Designing a minibinder for a Vibrionaceae Lcl domain

A surface that mixes greasy, polar and charged side chains poses a chemical problem: a binder must cover the greasy ones without stranding the others away from water. Here that surface belongs to an Lcl C-terminal domain-containing protein from Vibrionaceae. All structures and binding effects are computed, not measured, and may be mistaken.

Target: MKSKLTIAASILCLVGISTQTYAQTCKPDIIAPTTNIEQFTVHKDGTVTDAATGLMWTTCTMGQRYSADNCIGTLKTFPTWSDALLAVDDANSSNLLGYSDWRLPNIKELGSIVERSCSAPAIRLEVFKSTPKVLYWSNTPDSKVNPQLKARVIDFNEGTEFASLAQSNIYLRLVRDLKETSN

Starting binder: MSKKEELKELLKKVKESLSLGIQGSPSEIALYVYMEKYGYKVEDFSEEQVESFIKVLKKKRGF

Co-folded model of the target and the binder:
């Protein structure tokens, strides 16, 4: 009697406090989902296959590693577009996740994993685990603006696209082409 | 030679290699597309950008 009551009360109190952190907001009844969860296959090796686009993604944001169905570790920032290109070269040189043909996504590809029925972040967290609500690089240039080169980025807080030169908090998710399909 | 001239030489070699059917790295292809498809010129870049792109292109070519 007394031991069960004491243990249960203490555990429930601590657990309740632990669970009040950040939560994604999804409103599929107001905004039609733009992705189908079934288009994605999450592999045990830390990759995601997207059947709708014929692409494979890293499950985790660069700097994290895939372990026990989660993305763990410290996120890495890439303040310039050239830093992102160096990260691609490094990933391929080290055969990241067993592949050597990684690249930056273009803006359309990056936009294809935005889930517009969700915010904070605007992505399927069941698939792209632990994705922060931050900016991600693409390899799509902005329109030419003299004298500075800009690249398109997406803010995964709400899936907003814009141009960026440099910022301290720009992140990266790599992509590769799957084997070509007939037709 | 200046850093901008050095970058121009590196990009010229990338263009020649790709035109001969030699497979380029993802970084070489990305910079080639920016220059050839989107019309960026080395003169449009800041000195910091030029140095960064040289670093990217030399990493692929160096041991």
């Amino acid at each position: 009697m007394k031991s069960k009551l004491t243990i249960a009360a203490s555990i429930l109190c601590l657990v309740g406090i632990s669970t009040q952190t950040y939560a994604q907001t999804c409103k599929p009844d107001i905004i039609a989902p733009t992705t189908n969860i079934e288009q994605f296959t999450v592999h045990k090796d830390g990759t995601v296959t997207d059947a709708a686009t014929g692409l494979m993604w890293t499950t985790c944001t660069m700097g994290q590693r895939y372990s026990a169905d989660n993305c763990i570790g410290t996120l890495k920032t890439f303040p310039t577009w050239s830093d992102a290109l160096l990260a691609v070269d490094d990933a391929n040189s080290s055969n990241l996740l067993g592949y050597s043909d990684w690249r930056l996504p273009n803006i359309k590809e990056l936009g294809s994993i935005v889930e517009r029925s969700c915010s904070a972040p605007a992505i399927r967290l069941e698939v792209f685990k632990s994705t922060p609500k931050v900016l991600y690089w693409s390899n799509t240039p902005d329109s030419k603006v003299n004298p500075q080169l800009k690249a398109r980025v997406i803010d995964f807080n709400e899936g907003t696209e814009f141009a960026s030169l440099a910022q301290s908090n720009i992140y990266l998710r790599l992509v590769r082409d799957l084997k070509e399909t007939s037709n | 030679m200046s850093k901008k001239e050095e970058l121009k030489e590196l990009l010229k070699k990338v263009k020649e290699s790709l035109s001969l059917g030699i497979q380029g790295s993802p970084s070489e292809i990305a910079l080639y597309v920016y220059m050839e498809k989107y019309g960026y010129k080395v003169e449009d870049f800041s000195e910091e950008q030029v140095e960064s792109f040289i670093k990217v292109l030399k990493k692929k070519r160096g041991f």

The 63-residue binder begins without a reliably modelled binding position. Each design makes swaps in the parent sequence, the best binder so far, and is compared with it.

Problem: Where does the design with A30N, Y34P and F45L land relative to the parent sequence?

Solution: Below it, by prediction. Neither binder docks convincingly, so contacts offer no explanation, though proline at 34 may disrupt the binder's helix 2.

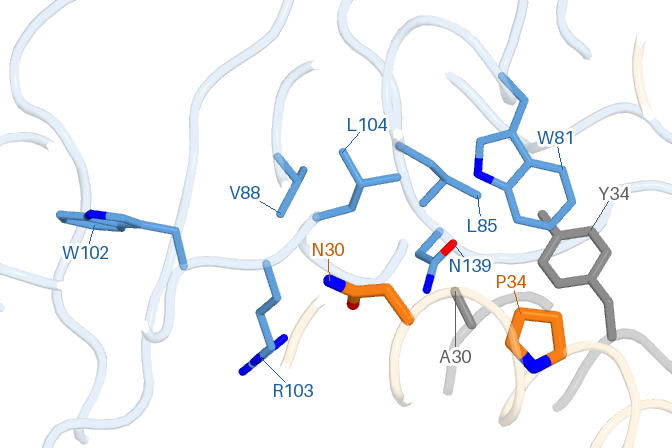
Y34P and A30N near target Trp81, Leu85 and Asn139, with old side chains gray, new ones orange and target residues blue. Here and below, any dashes link polar atoms that lie close in one sampled model; the description keeps to bonds found in a majority of the models.

Problem: Are P26D, S27P, Y34L and Q49E together expected to enhance or reduce affinity?

Solution: They are expected to reduce it. Docking remains uncertain, and no single swap can be blamed.

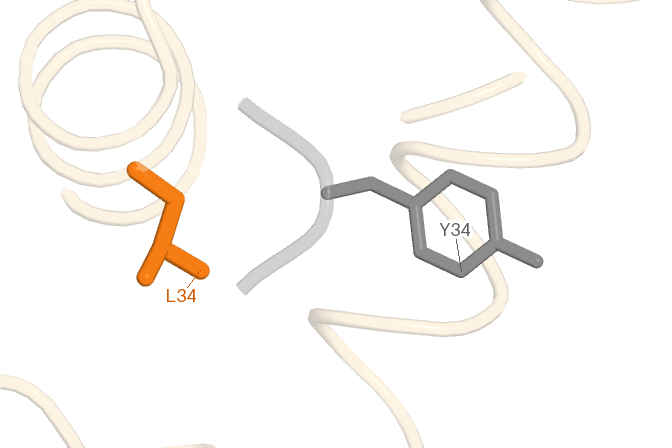
Y34L, with the old binder overlaid on the new pose and no target residue close enough to draw.

Problem: Is the interaction likely to be reinforced by L31Y, F45L, F53R and K59S?

Solution: No, likely undermined. There is still no trustworthy interface to inspect, but replacing helix 3's Phe53 with charged arginine might destabilize the binder.

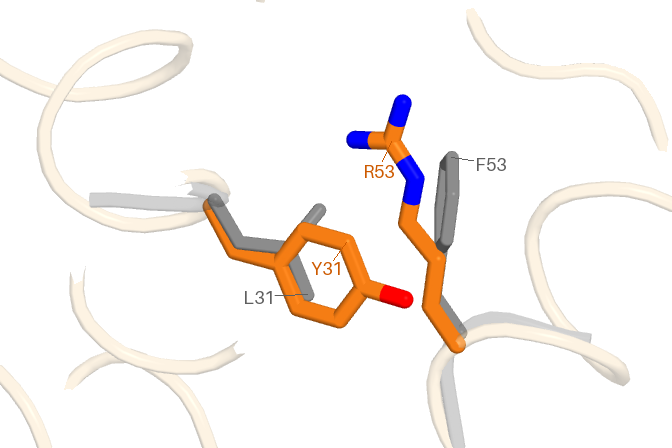
F53R and L31Y, with the old binder overlaid on the new pose and no target residue close enough to draw.

Problem: A colleague thinks the design with S25T, Y38N, G39P and Q49R binds more poorly than the parent sequence. Is that true?

Solution: Yes, the prediction agrees. Its placement is too uncertain to show why, and the starting binder remains the parent sequence.

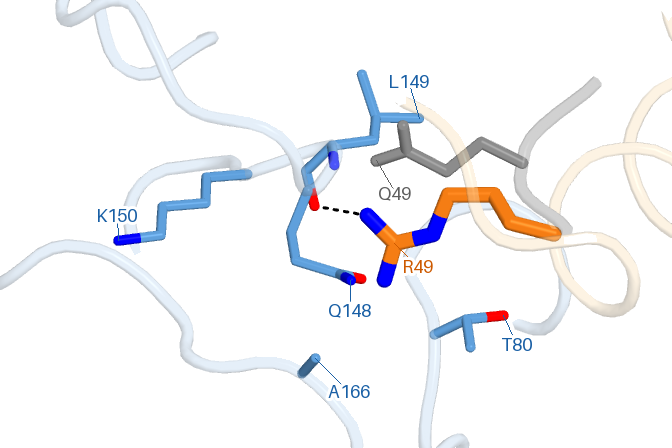
Q49R near target Thr80, Gln148 and Lys150.

Problem: Where does the design with Q49E, V56I and K59R land?

Solution: Far above the parent sequence, by prediction, and all three swaps carry forward. A defined interface appears. In helix 3, Glu49 rests against target Thr80 and Ser82, while Ile56 covers target Leu85, Leu86 and Asp89. Loop residue Arg59 forms salt bridges with target Asp89 and Asp90, and hydrogen bonds to Ser93 and the Asp89 backbone. Isoleucine's extra bulk plausibly suits the leucines, and arginine's broad charged tip the aspartates, but the credit cannot be divided.

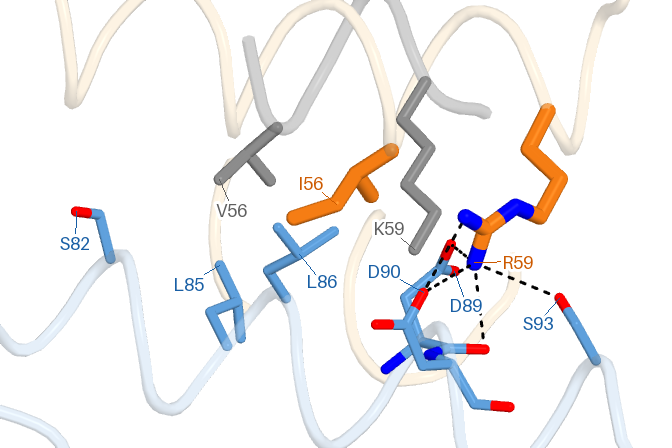
V56I and K59R near target Leu85, Leu86, Asp89, Asp90 and Ser93.

Problem: Are Y34K, F45H, E49H and S52A expected to enhance or reduce affinity?

Solution: They are expected to reduce it sharply, and the defined interface disappears. Binder Tyr34 lies against target Trp81 and Pro141, a greasy spot probably unsuited to lysine. However, the swaps also alter the contacts of Phe45 with target Lys150, Glu49 with Thr80 and Ser82, and Ser52 with Leu86.

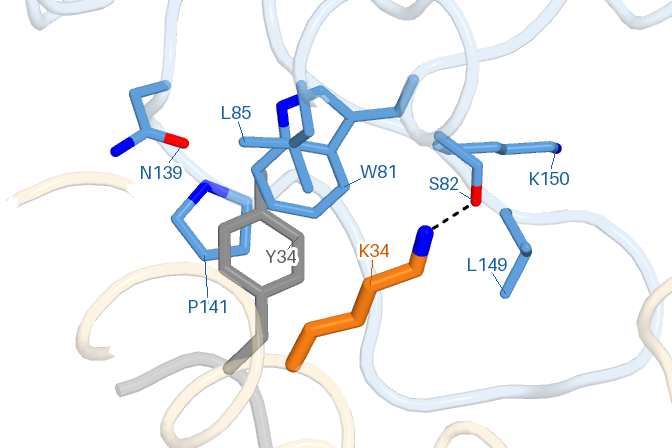
Y34K near target Trp81, Pro141 and Lys150.

Problem: Is the interaction likely to be reinforced by Y34M?

Solution: Yes, likely reinforced, and the swap is kept. Methionine retains tyrosine's packing against target Trp81 and Pro141 but gives up its hydrogen bond to the Lys150 backbone. Binder Ala30 now reaches Trp81 and Tyr38 bonds to the target's Ser143 backbone, while Tyr40 loses backbone bonds to Leu149 and Lys150. A flexible, nonpolar side chain may let helix 2 settle better.

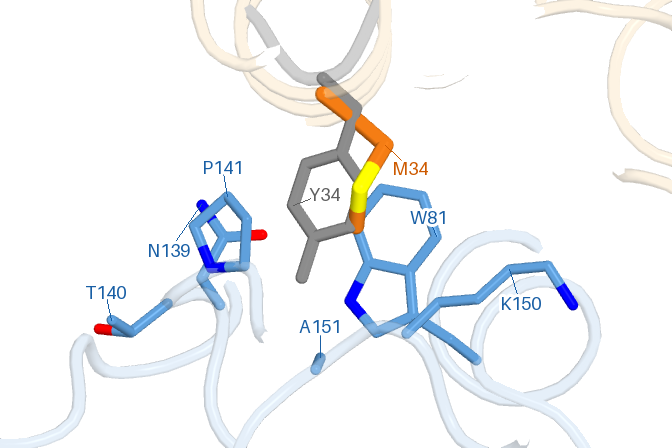
Y34M near target Trp81, Pro141 and Lys150.

Problem: A colleague suspects that Y38W, D44L and S52E weaken binding. Do they?

Solution: Yes, severely in the prediction, which no longer places the binder reliably. Binder Tyr38 fits against target Pro141, Asp142 and Ser143, hydrogen bonding to the serine; tryptophan is bulkier and lacks the hydroxyl. Leu44 might disturb the loop whose backbone bonds to target Lys150, and Glu52 might repel target Asp83. Any could contribute.

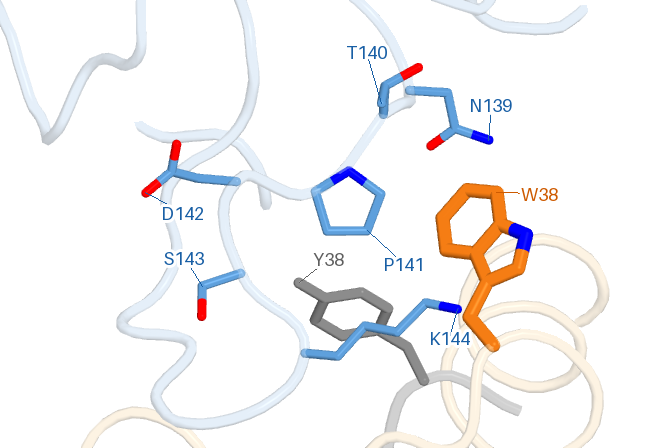
Y38W near target Pro141, Asp142 and Ser143.

Problem: Where does L31R land relative to the parent sequence?

Solution: Far below it, by prediction, with no dependable docking. Leu31 in helix 2 only grazes target Trp81 and Leu85, so lost contact hardly explains this. Arginine may bring charge into a greasy region or upset the binder's own packing.

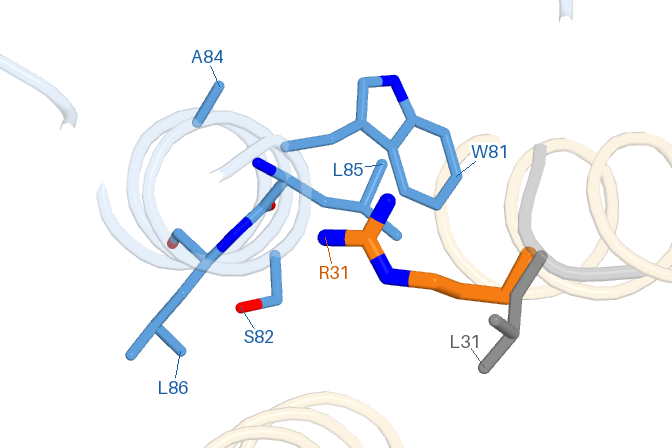
L31R overlaid on the earlier pose, near target Trp81 and Leu85.

Problem: Is K12E expected to enhance or reduce affinity?

Solution: It is expected to do neither, and is not kept. Neither side chain at this helix 1 position touches the target consistently, which probably makes the charge reversal harmless.

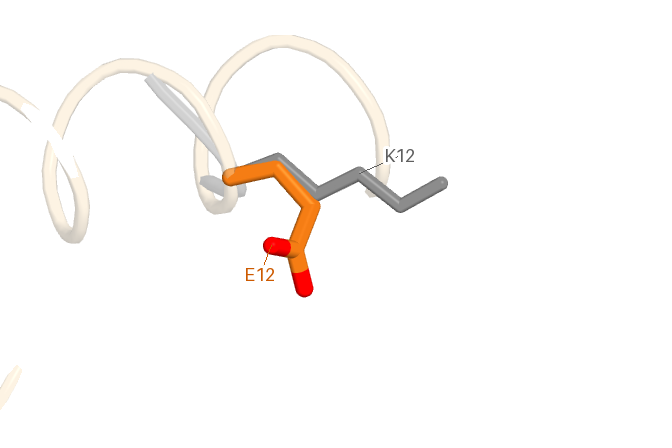
K12E, with no target residue close enough to draw.

Problem: Is the interaction likely to be reinforced by Q23K, G24L, D44E and S52N?

Solution: Yes, likely reinforced, and all four join the parent sequence. Binder Ser52 only brushes target Ser82 and Leu86, whereas the longer Asn52 packs against both and hydrogen bonds to Ser82 and Asp83. Binder loop positions 23 and 24 make no lasting target contact, and Glu44 preserves the backbone bond to target Lys150. Asn52 is the likeliest contributor, though it is not tested alone.

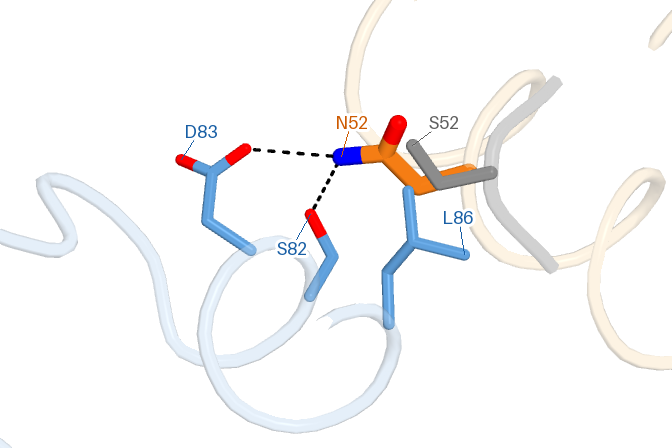
S52N near target Ser82, Asp83 and Leu86.

Problem: A colleague thinks the F45L design binds more poorly than the parent sequence. Is that so?

Solution: No, predicted binding is comparable, and Phe45 stays. This loop position trades packing on target Lys150 for Leu149. Binder Met34 and Tyr40 also gain contact with Leu149, while Tyr38 loses its hydrogen bonds to Ser143. Gains and losses seem to cancel.

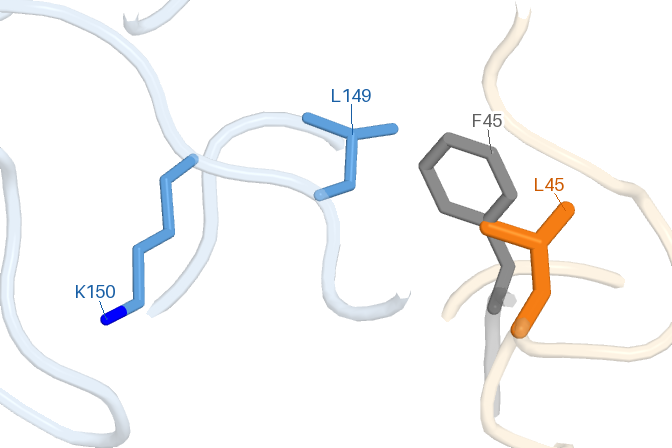
F45L near target Leu149 and Lys150.

Problem: Where does A30E land relative to the parent sequence?

Solution: Far below it, by prediction. Ala30 in helix 2 nestles against target Trp81 and Leu85. Glutamate keeps Leu85 and gains a hydrogen bond to target Asn139, but loses Trp81. Binder Pro26 also loses target Arg103, and Ser27 and Tyr38 lose bonds to the target backbone. A larger, charged side chain probably pries the helix away.

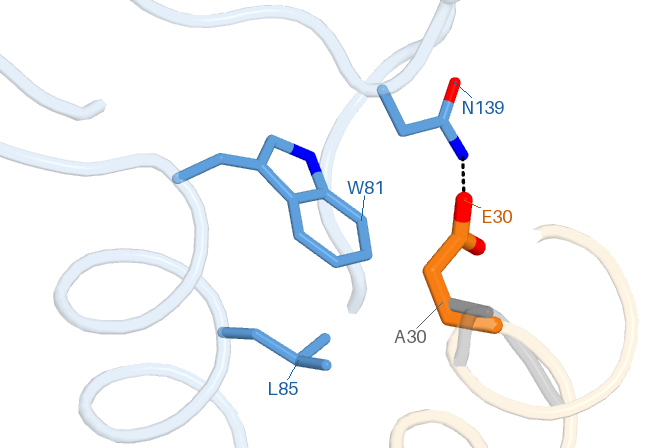
A30E near target Trp81, Leu85 and Asn139.

Problem: Are P26S, E49S, N52E and K55E expected to enhance or reduce affinity?

Solution: They are expected to reduce it greatly, and docking becomes unreliable. Binder Pro26 sits against target Asp101, Trp102 and Arg103, and Glu49 against Thr80 and Ser82; serines may cover these less well. Glutamates replacing Asn52 and Lys55, both beside target Leu86, add negative charge near an acidic helix. The effects cannot be separated.

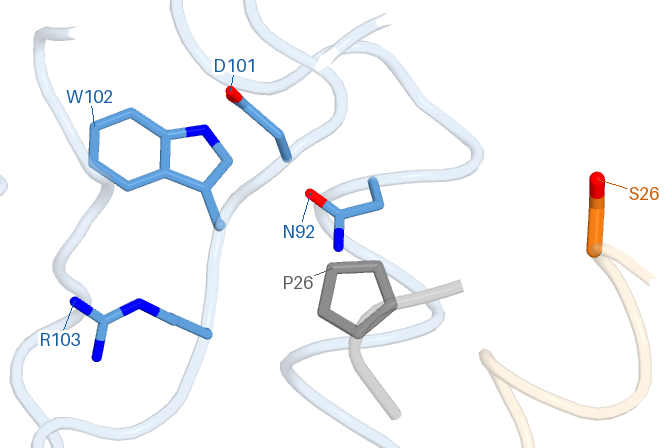
P26S overlaid on the earlier pose, near target Asp101, Trp102 and Arg103.

Problem: Is the interaction likely to be reinforced by E49N?

Solution: No, likely badly undermined, with no convincing interface left. Shorter, neutral asparagine may miss the packing of binder Glu49 against target Thr80 and Ser82, although those modest contacts do not fully explain so large a loss.

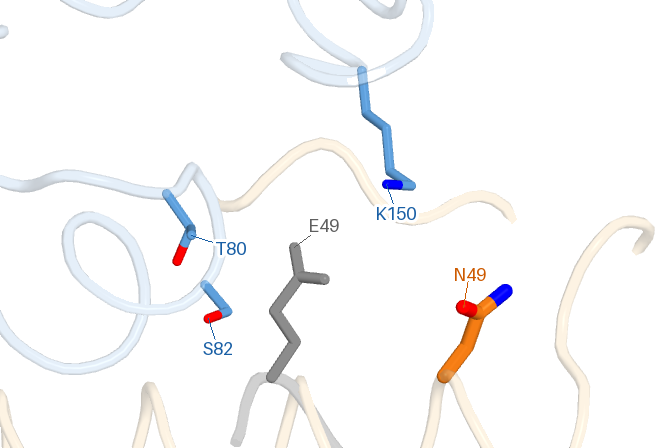
E49N overlaid on the earlier pose, near target Thr80, Ser82 and Lys150.

The best design carries Q23K, G24L, Y34M, D44E, Q49E, S52N, V56I and K59R, and is predicted to bind far better than the start.

Final binder: MSKKEELKELLKKVKESLSLGIKLSPSEIALYVMMEKYGYKVEEFSEEEVENFIKILKRKRGF

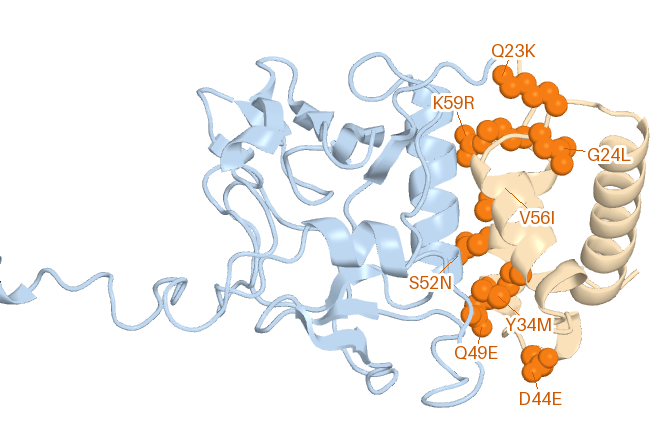
The final complex, with the target pale blue, the binder pale orange and side chains that differ from the start as orange spheres.

The predictions favor nonpolar cover for target Trp81, Leu85, Leu86 and Pro141, supplied by the binder's small Ala30, flexible Met34, Phe53 and Ile56. Around that patch, the modelled interface pairs binder Arg59 and Arg61 with the target's Asp89/Asp90 patch, Asn52 with Ser82 and Asp83, Tyr38 with Ser143, and Pro26 with Trp102, though none of these is tested alone. Binder position 45 accepts phenylalanine or leucine, and position 12 either charge. The predictions argue against glutamate at 30, arginine at 31 and replacing Glu49 with asparagine, and, less certainly, against glutamate at 52.